Researcher: The target is a ChrR-like cupin domain-containing protein from Pseudomonadota.

Target sequence: MKKFLSIFTFFALVPFLLAQESEEGFARLTPDQMEWTVRENGTSFVLLEGAPGAEGFYVYRVKSPPGTFTTPHYHSKDRYVTVIAGTWHTGFNADGDPENTVPLGPGSYVKHPAGGVHYDGAKDEEVIVEIRGIGPVESVYLEQ

Starting minibinder: MLLRKKLLKLMLAVAKFPGSEEAKKEFEEFAKEYGLEGKITYEEFVEAAKDFLEDDDDEDNIKEFVEFIAKLLFKDMDI

In silico complex, binder last:
């Protein structure tokens, strides 16, 4: 009884799509999945991508309790802000007076240019903003 | 991946295998990704991770270690 081998030359053209079976690099977070870190000044943050002190693109959020304001400062590089929740109050230059601010609601867009002096905060409600840019970036406070 | 999940994975790797070239490489990649180069050495990170994990198995200790690392990530996280 003779057994024959079938030779399959299945130059299975390596399917172009097999490289798509990984979820690597994807990220999806709902608000309740964000892990906030509280700072000594009462604000909180969460890193979503990279970090502002590292080289490369970064994304993070800041949560500011009611009554929280920064003092006049600037950043060494451009950064871009989107208001996620609440009303964010922004001021320009070395003024620093919370009464001399413009209110920005959810969905508002702001660019803080490199060297542009500003101050900002929350008044009657908690504020959440998302910040993006290219690091490394430094913050410089005018009275330091 | 969230900072806490990446950090927990790295802490476990360095505590279990502190002499491993793989663990050290993972730390170096983490440090580069988060801007920690020159702010903490591998040996300092290993020692902090061991102190944190050996002191207590409490979930709150992971939160405290995340806060420690977060203070090193950048000079200012204000808007």

Modeller: All structures and outcomes here are computed predictions about the interface, not measurements.

Researcher: Does the binder swap L73->K strengthen or weaken the complex?

Modeller: The prediction is that it weakens it. L73, in the binder's fourth helix, only grazes target L47, and lysine leaves no reliable docking. Charge may be unwelcome beside that hydrophobic side chain.

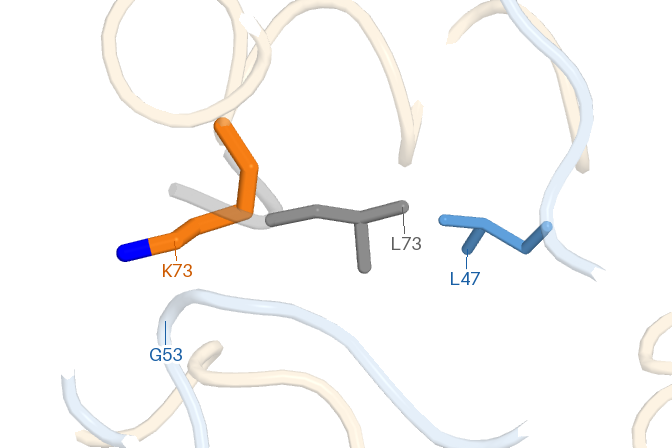
L73->K near target L47 and G53, with the old side chain gray, the new one orange and target residues blue. Only one of the repeated predictions is pictured each time, with dashes for its possible hydrogen bonds; the description keeps to bonds found in a majority of the models.

Researcher: Does R4->N with G35->V outperform the parent sequence, our best so far?

Modeller: No, it is predicted to underperform. In the parent, first-helix R4 rests against target E35, and loop residue G35 brushes target G53 and A54. The variant has no dependable pose, and neither swap can be singled out.

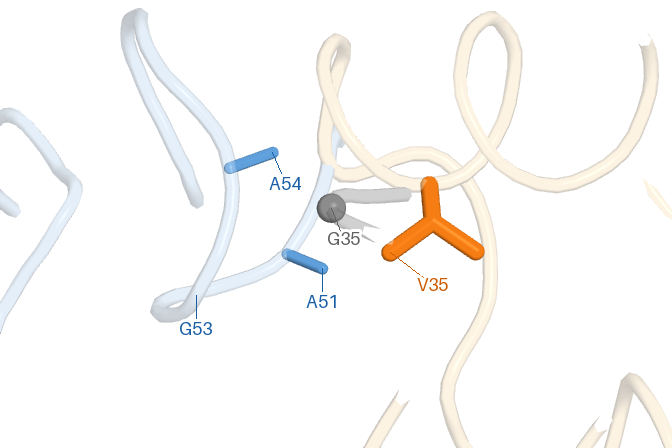
G35->V near target A51, G53 and A54, with the variant overlaid on the parent's pose.

Researcher: Should I expect better or worse binding from L73->F with D78->N?

Modeller: Worse; the model cannot place it confidently. D78, in the binder's tail, forms a salt bridge with target R39 and a hydrogen bond with Y141. Asparagine removes that charge, but the bulkier ring at 73 could also be responsible.

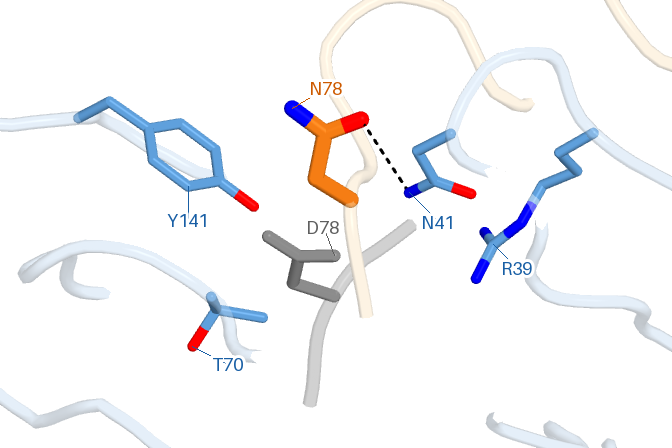
D78->N near target R39, N41, T70 and Y141.

Researcher: Is E33->A going to bind worse?

Modeller: No, about equally in the prediction. Glutamate and alanine both merely skim target A51 and A54 from the second helix, so little seems at stake. The parent stays.

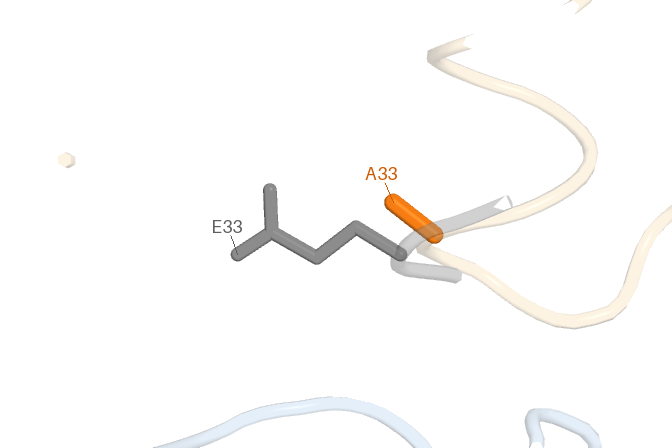
E33->A, with no target residue near enough to draw.

Researcher: Does L2->F strengthen or weaken the complex?

Modeller: Neither, as modelled, so L2 stays. Both hydrophobic side chains lie against target L29 from the binder's N-terminus, although binder R4 loses its packing on target E35.

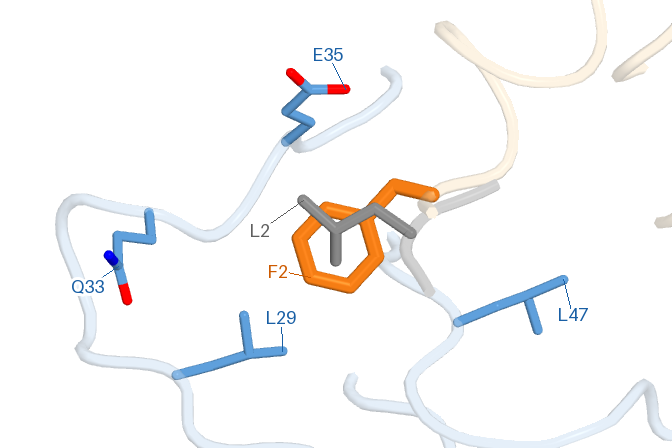
L2->F near target L29, Q33, E35 and L47.

Researcher: Does L3->F outperform the parent?

Modeller: Yes, it is predicted to, and it becomes the parent sequence. Leucine in the first helix hardly reaches target L47, whereas the larger ring packs against it, probably improving the hydrophobic fit. The pose shifts, bringing binder V66 onto target T37 and binder L73 onto target F45.

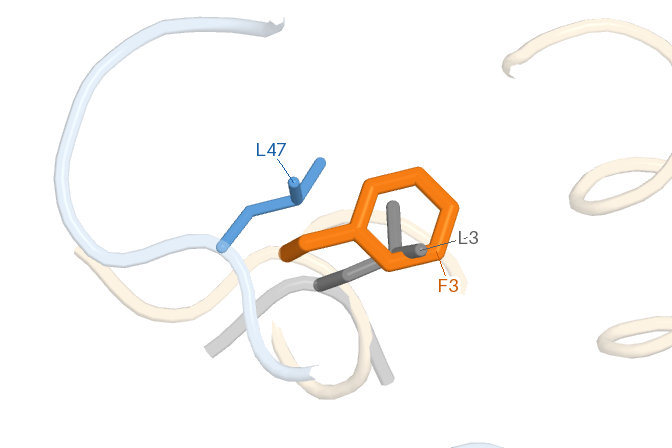
L3->F beside target L47, with the old binder overlaid on the new pose.

Researcher: I'm considering ordering I79->F. Better or worse?

Modeller: Worse; predicted binding drops. The C-terminal isoleucine has no persistent target contact in this parent, and phenylalanine leaves the docking uncertain. The contacts don't explain why.

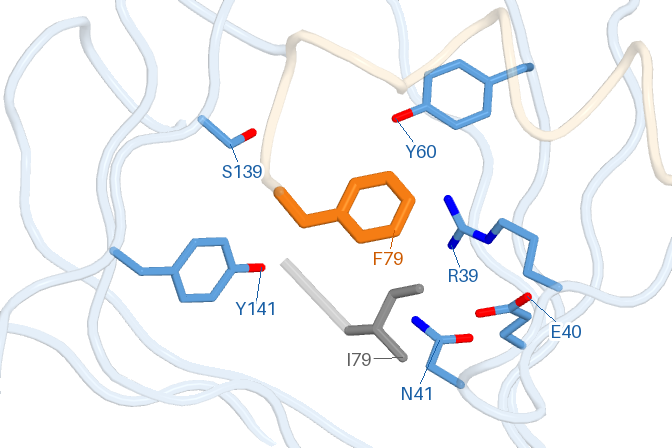
I79->F near target R39, Y60, S139 and Y141, with the variant overlaid on the parent's pose.

Researcher: Will V66->H bind worse?

Modeller: Yes, worse by prediction. Valine in the fourth helix sits against target T37, while the larger, more polar histidine only grazes it, suggesting a poorer fit. Binder K71 also loses its salt bridge to target E40, though binder R4 gains one to target E35.

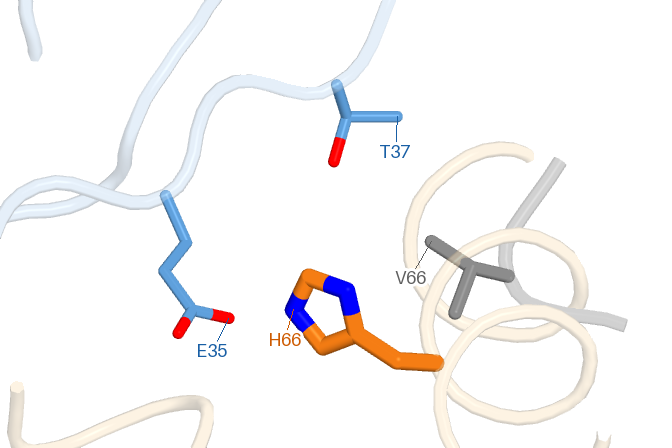
V66->H near target E35 and T37.

Researcher: Does R4->N alone strengthen or weaken the complex?

Modeller: It weakens the modelled complex. Asparagine still touches target E35 but lacks arginine's reach and complementary charge, which may matter. The pose also shifts, and binder L73 leaves target F45.

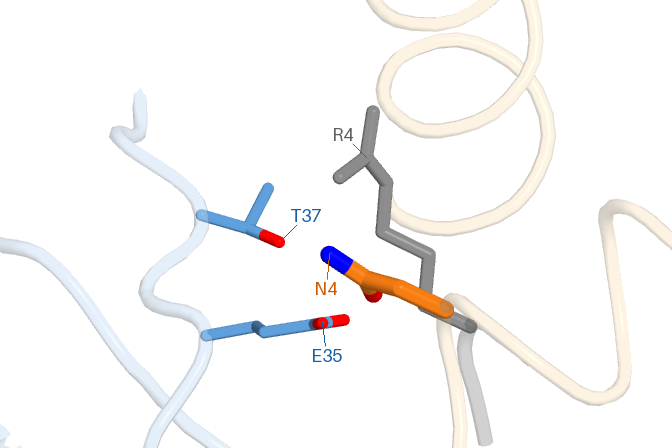
R4->N near target E35 and T37.

Researcher: Does F74->M outperform the parent?

Modeller: Yes, in the prediction, and it is carried forward. From the fourth helix, phenylalanine contacts target R39, F45, P52 and Y60. Methionine trades R39 for L47, perhaps because a flexible chain fits more easily than a rigid ring. In the shifted pose, binder R4 forms a salt bridge with target E35, and binder M77's backbone hydrogen-bonds to target R39.

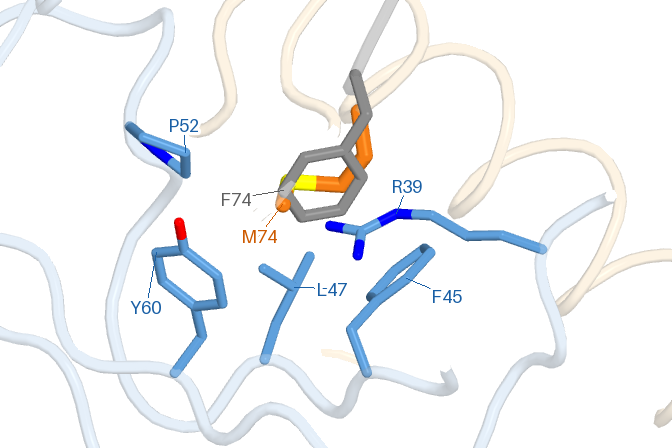
F74->M among target R39, F45, L47, P52 and Y60.

Researcher: Would D58->F bind better or worse?

Modeller: Worse, according to the model. The loop aspartate has no lasting target contact, while phenylalanine meets T9, F10 and L13 in the target's hydrophobic N-terminal stretch. Meanwhile binder D78 and I79 lose backbone hydrogen bonds to target R39 and Y60, which may outweigh the new packing.

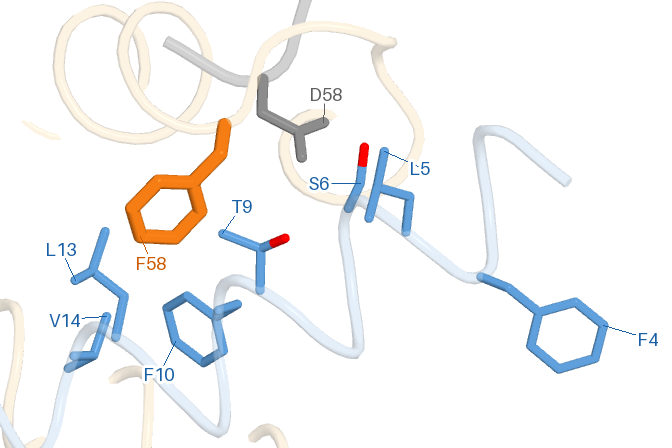
D58->F near target T9, F10 and L13.

Researcher: Is D56->W going to bind worse?

Modeller: Yes, the prediction is worse. This loop aspartate also has no regular partner, and tryptophan reaches the same target T9, F10 and L13. The pose moves and the binder's tail loses hydrogen bonds to target R39, Y60 and R79, apparently a similar trade.

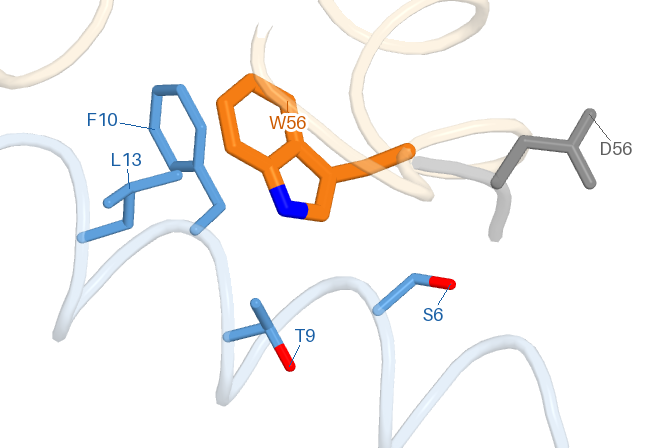
D56->W near target S6, T9, F10 and L13, with the old binder overlaid on the new pose.

Researcher: Does M74->E strengthen or weaken the complex?

Modeller: It strengthens the predicted complex and gives the new parent. Glutamate gives up methionine's packing on target L47, P52 and Y60 but keeps F45. Its side chain hydrogen-bonds to target E40's backbone, and its own backbone to target R39. These bonds seem to outweigh the like charge of E40 nearby, while binder M77 gains packing on target F45.

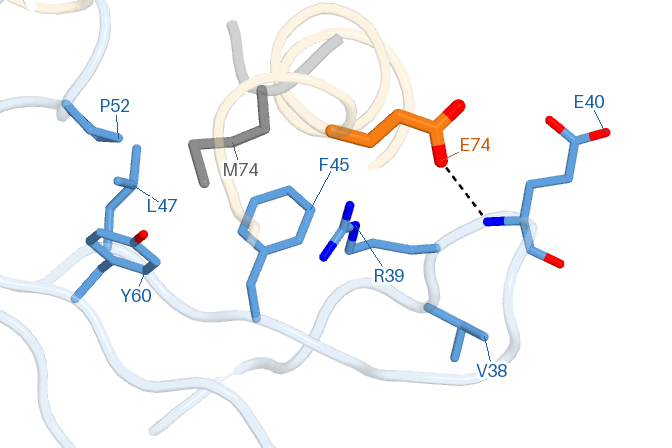
M74->E near target R39, E40, F45, L47, P52 and Y60.

Researcher: Does A70->Q with I79->F outperform that parent?

Modeller: No, it is predicted to underperform badly. A70, in the fourth helix, lies against target T37 and F45; glutamine adds hydrogen bonds to T37 and the backbone of target E35 and L47. I79 now occupies a pocket of target V62, W88, V129 and I131, where phenylalanine loses I131 but reaches S64 and T70. Crowding is possible at either site, but the contacts don't explain so large a drop.

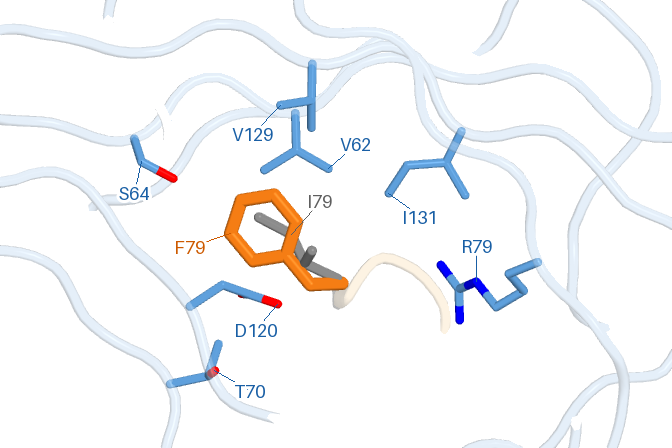
I79->F among target V62, S64, T70, V129 and I131.

Researcher: Is A70->Q with E74->M a better or worse one to order?

Modeller: Far worse for predicted binding, with no trustworthy pose. It enlarges the alanine facing target T37 and F45 and removes the glutamate that bonds to target E40's backbone. Both large drops share A70->Q, which makes it suspect, but it never appears alone.

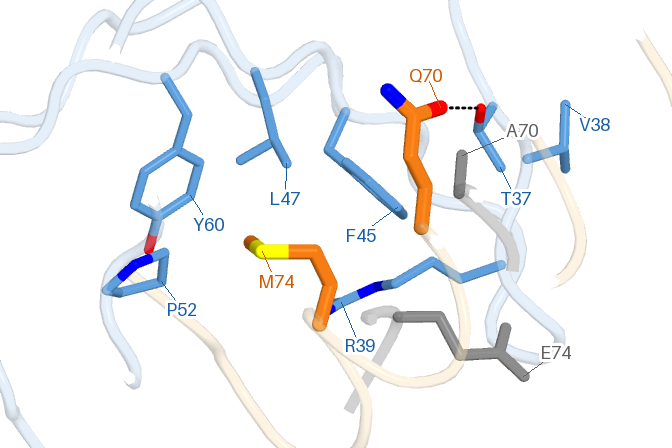
E74->M and A70->Q near target T37, R39, F45 and L47.

Researcher: Will A15->L with E67->Q bind worse?

Modeller: No, better in the prediction, so both are kept. Position 15, in the first helix, has no sustained target contact with either side chain. In the fourth helix, Q67 keeps glutamate's packing and hydrogen bond with target T37 and bonds to target W36's backbone too. An amide can donate hydrogen bonds where a carboxylate cannot, a plausible explanation, though the swaps aren't separated.

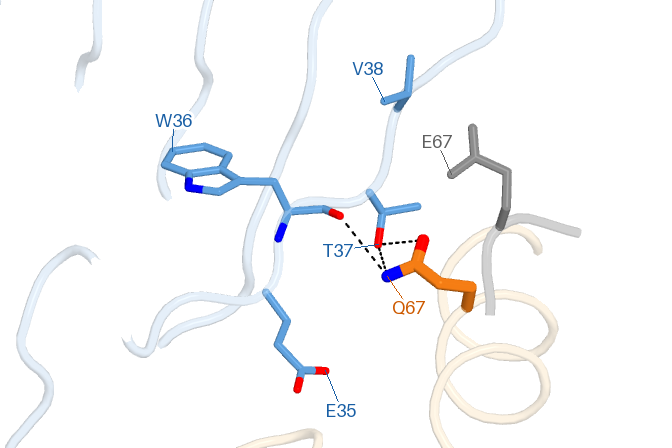
E67->Q near target E35, W36, T37 and V38.

Researcher: Which design is best overall?

Modeller: That last variant, carrying L3->F, A15->L, E67->Q and F74->E. Its interface is confidently modelled, and its predicted binding is far better than the starting design's.

Final sequence: MLFRKKLLKLMLAVLKFPGSEEAKKEFEEFAKEYGLEGKITYEEFVEAAKDFLEDDDDEDNIKEFVQFIAKLLEKDMDI

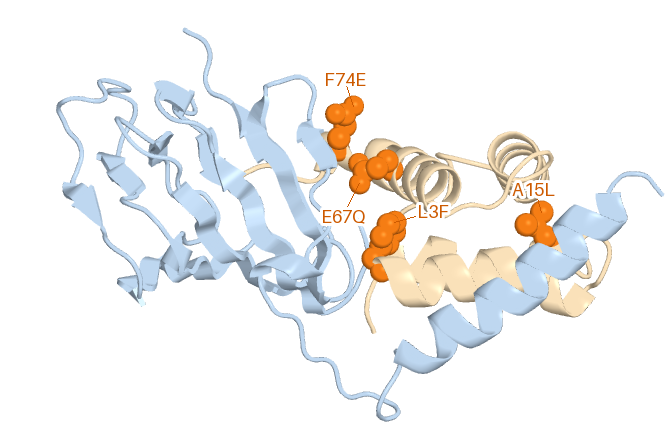
The final complex, with the target pale blue, the binder pale orange and side chains that differ from the start as orange spheres.

Researcher: What does this target want from a binder?

Modeller: The predictions favor hydrophobic cover for target L47 and its neighbours, from binder F3, Y34 and M77, with L2 on target L29. Along the target strand from E35 to E40, they favor polar partners: binder R4 for a salt bridge, and Q67, K71 and E74 for hydrogen bonds to the backbone. In the binder's tail, acidic D78 pairs with target R39, and aliphatic I79 sits against target V62, W88 and I131.

They disfavor asparagine at binder position 4, histidine at 66, lysine at 73, phenylalanine at 79, and aromatics at 56 or 58 that engage the target's N-terminal stretch. More tentatively, they favor keeping position 70 small.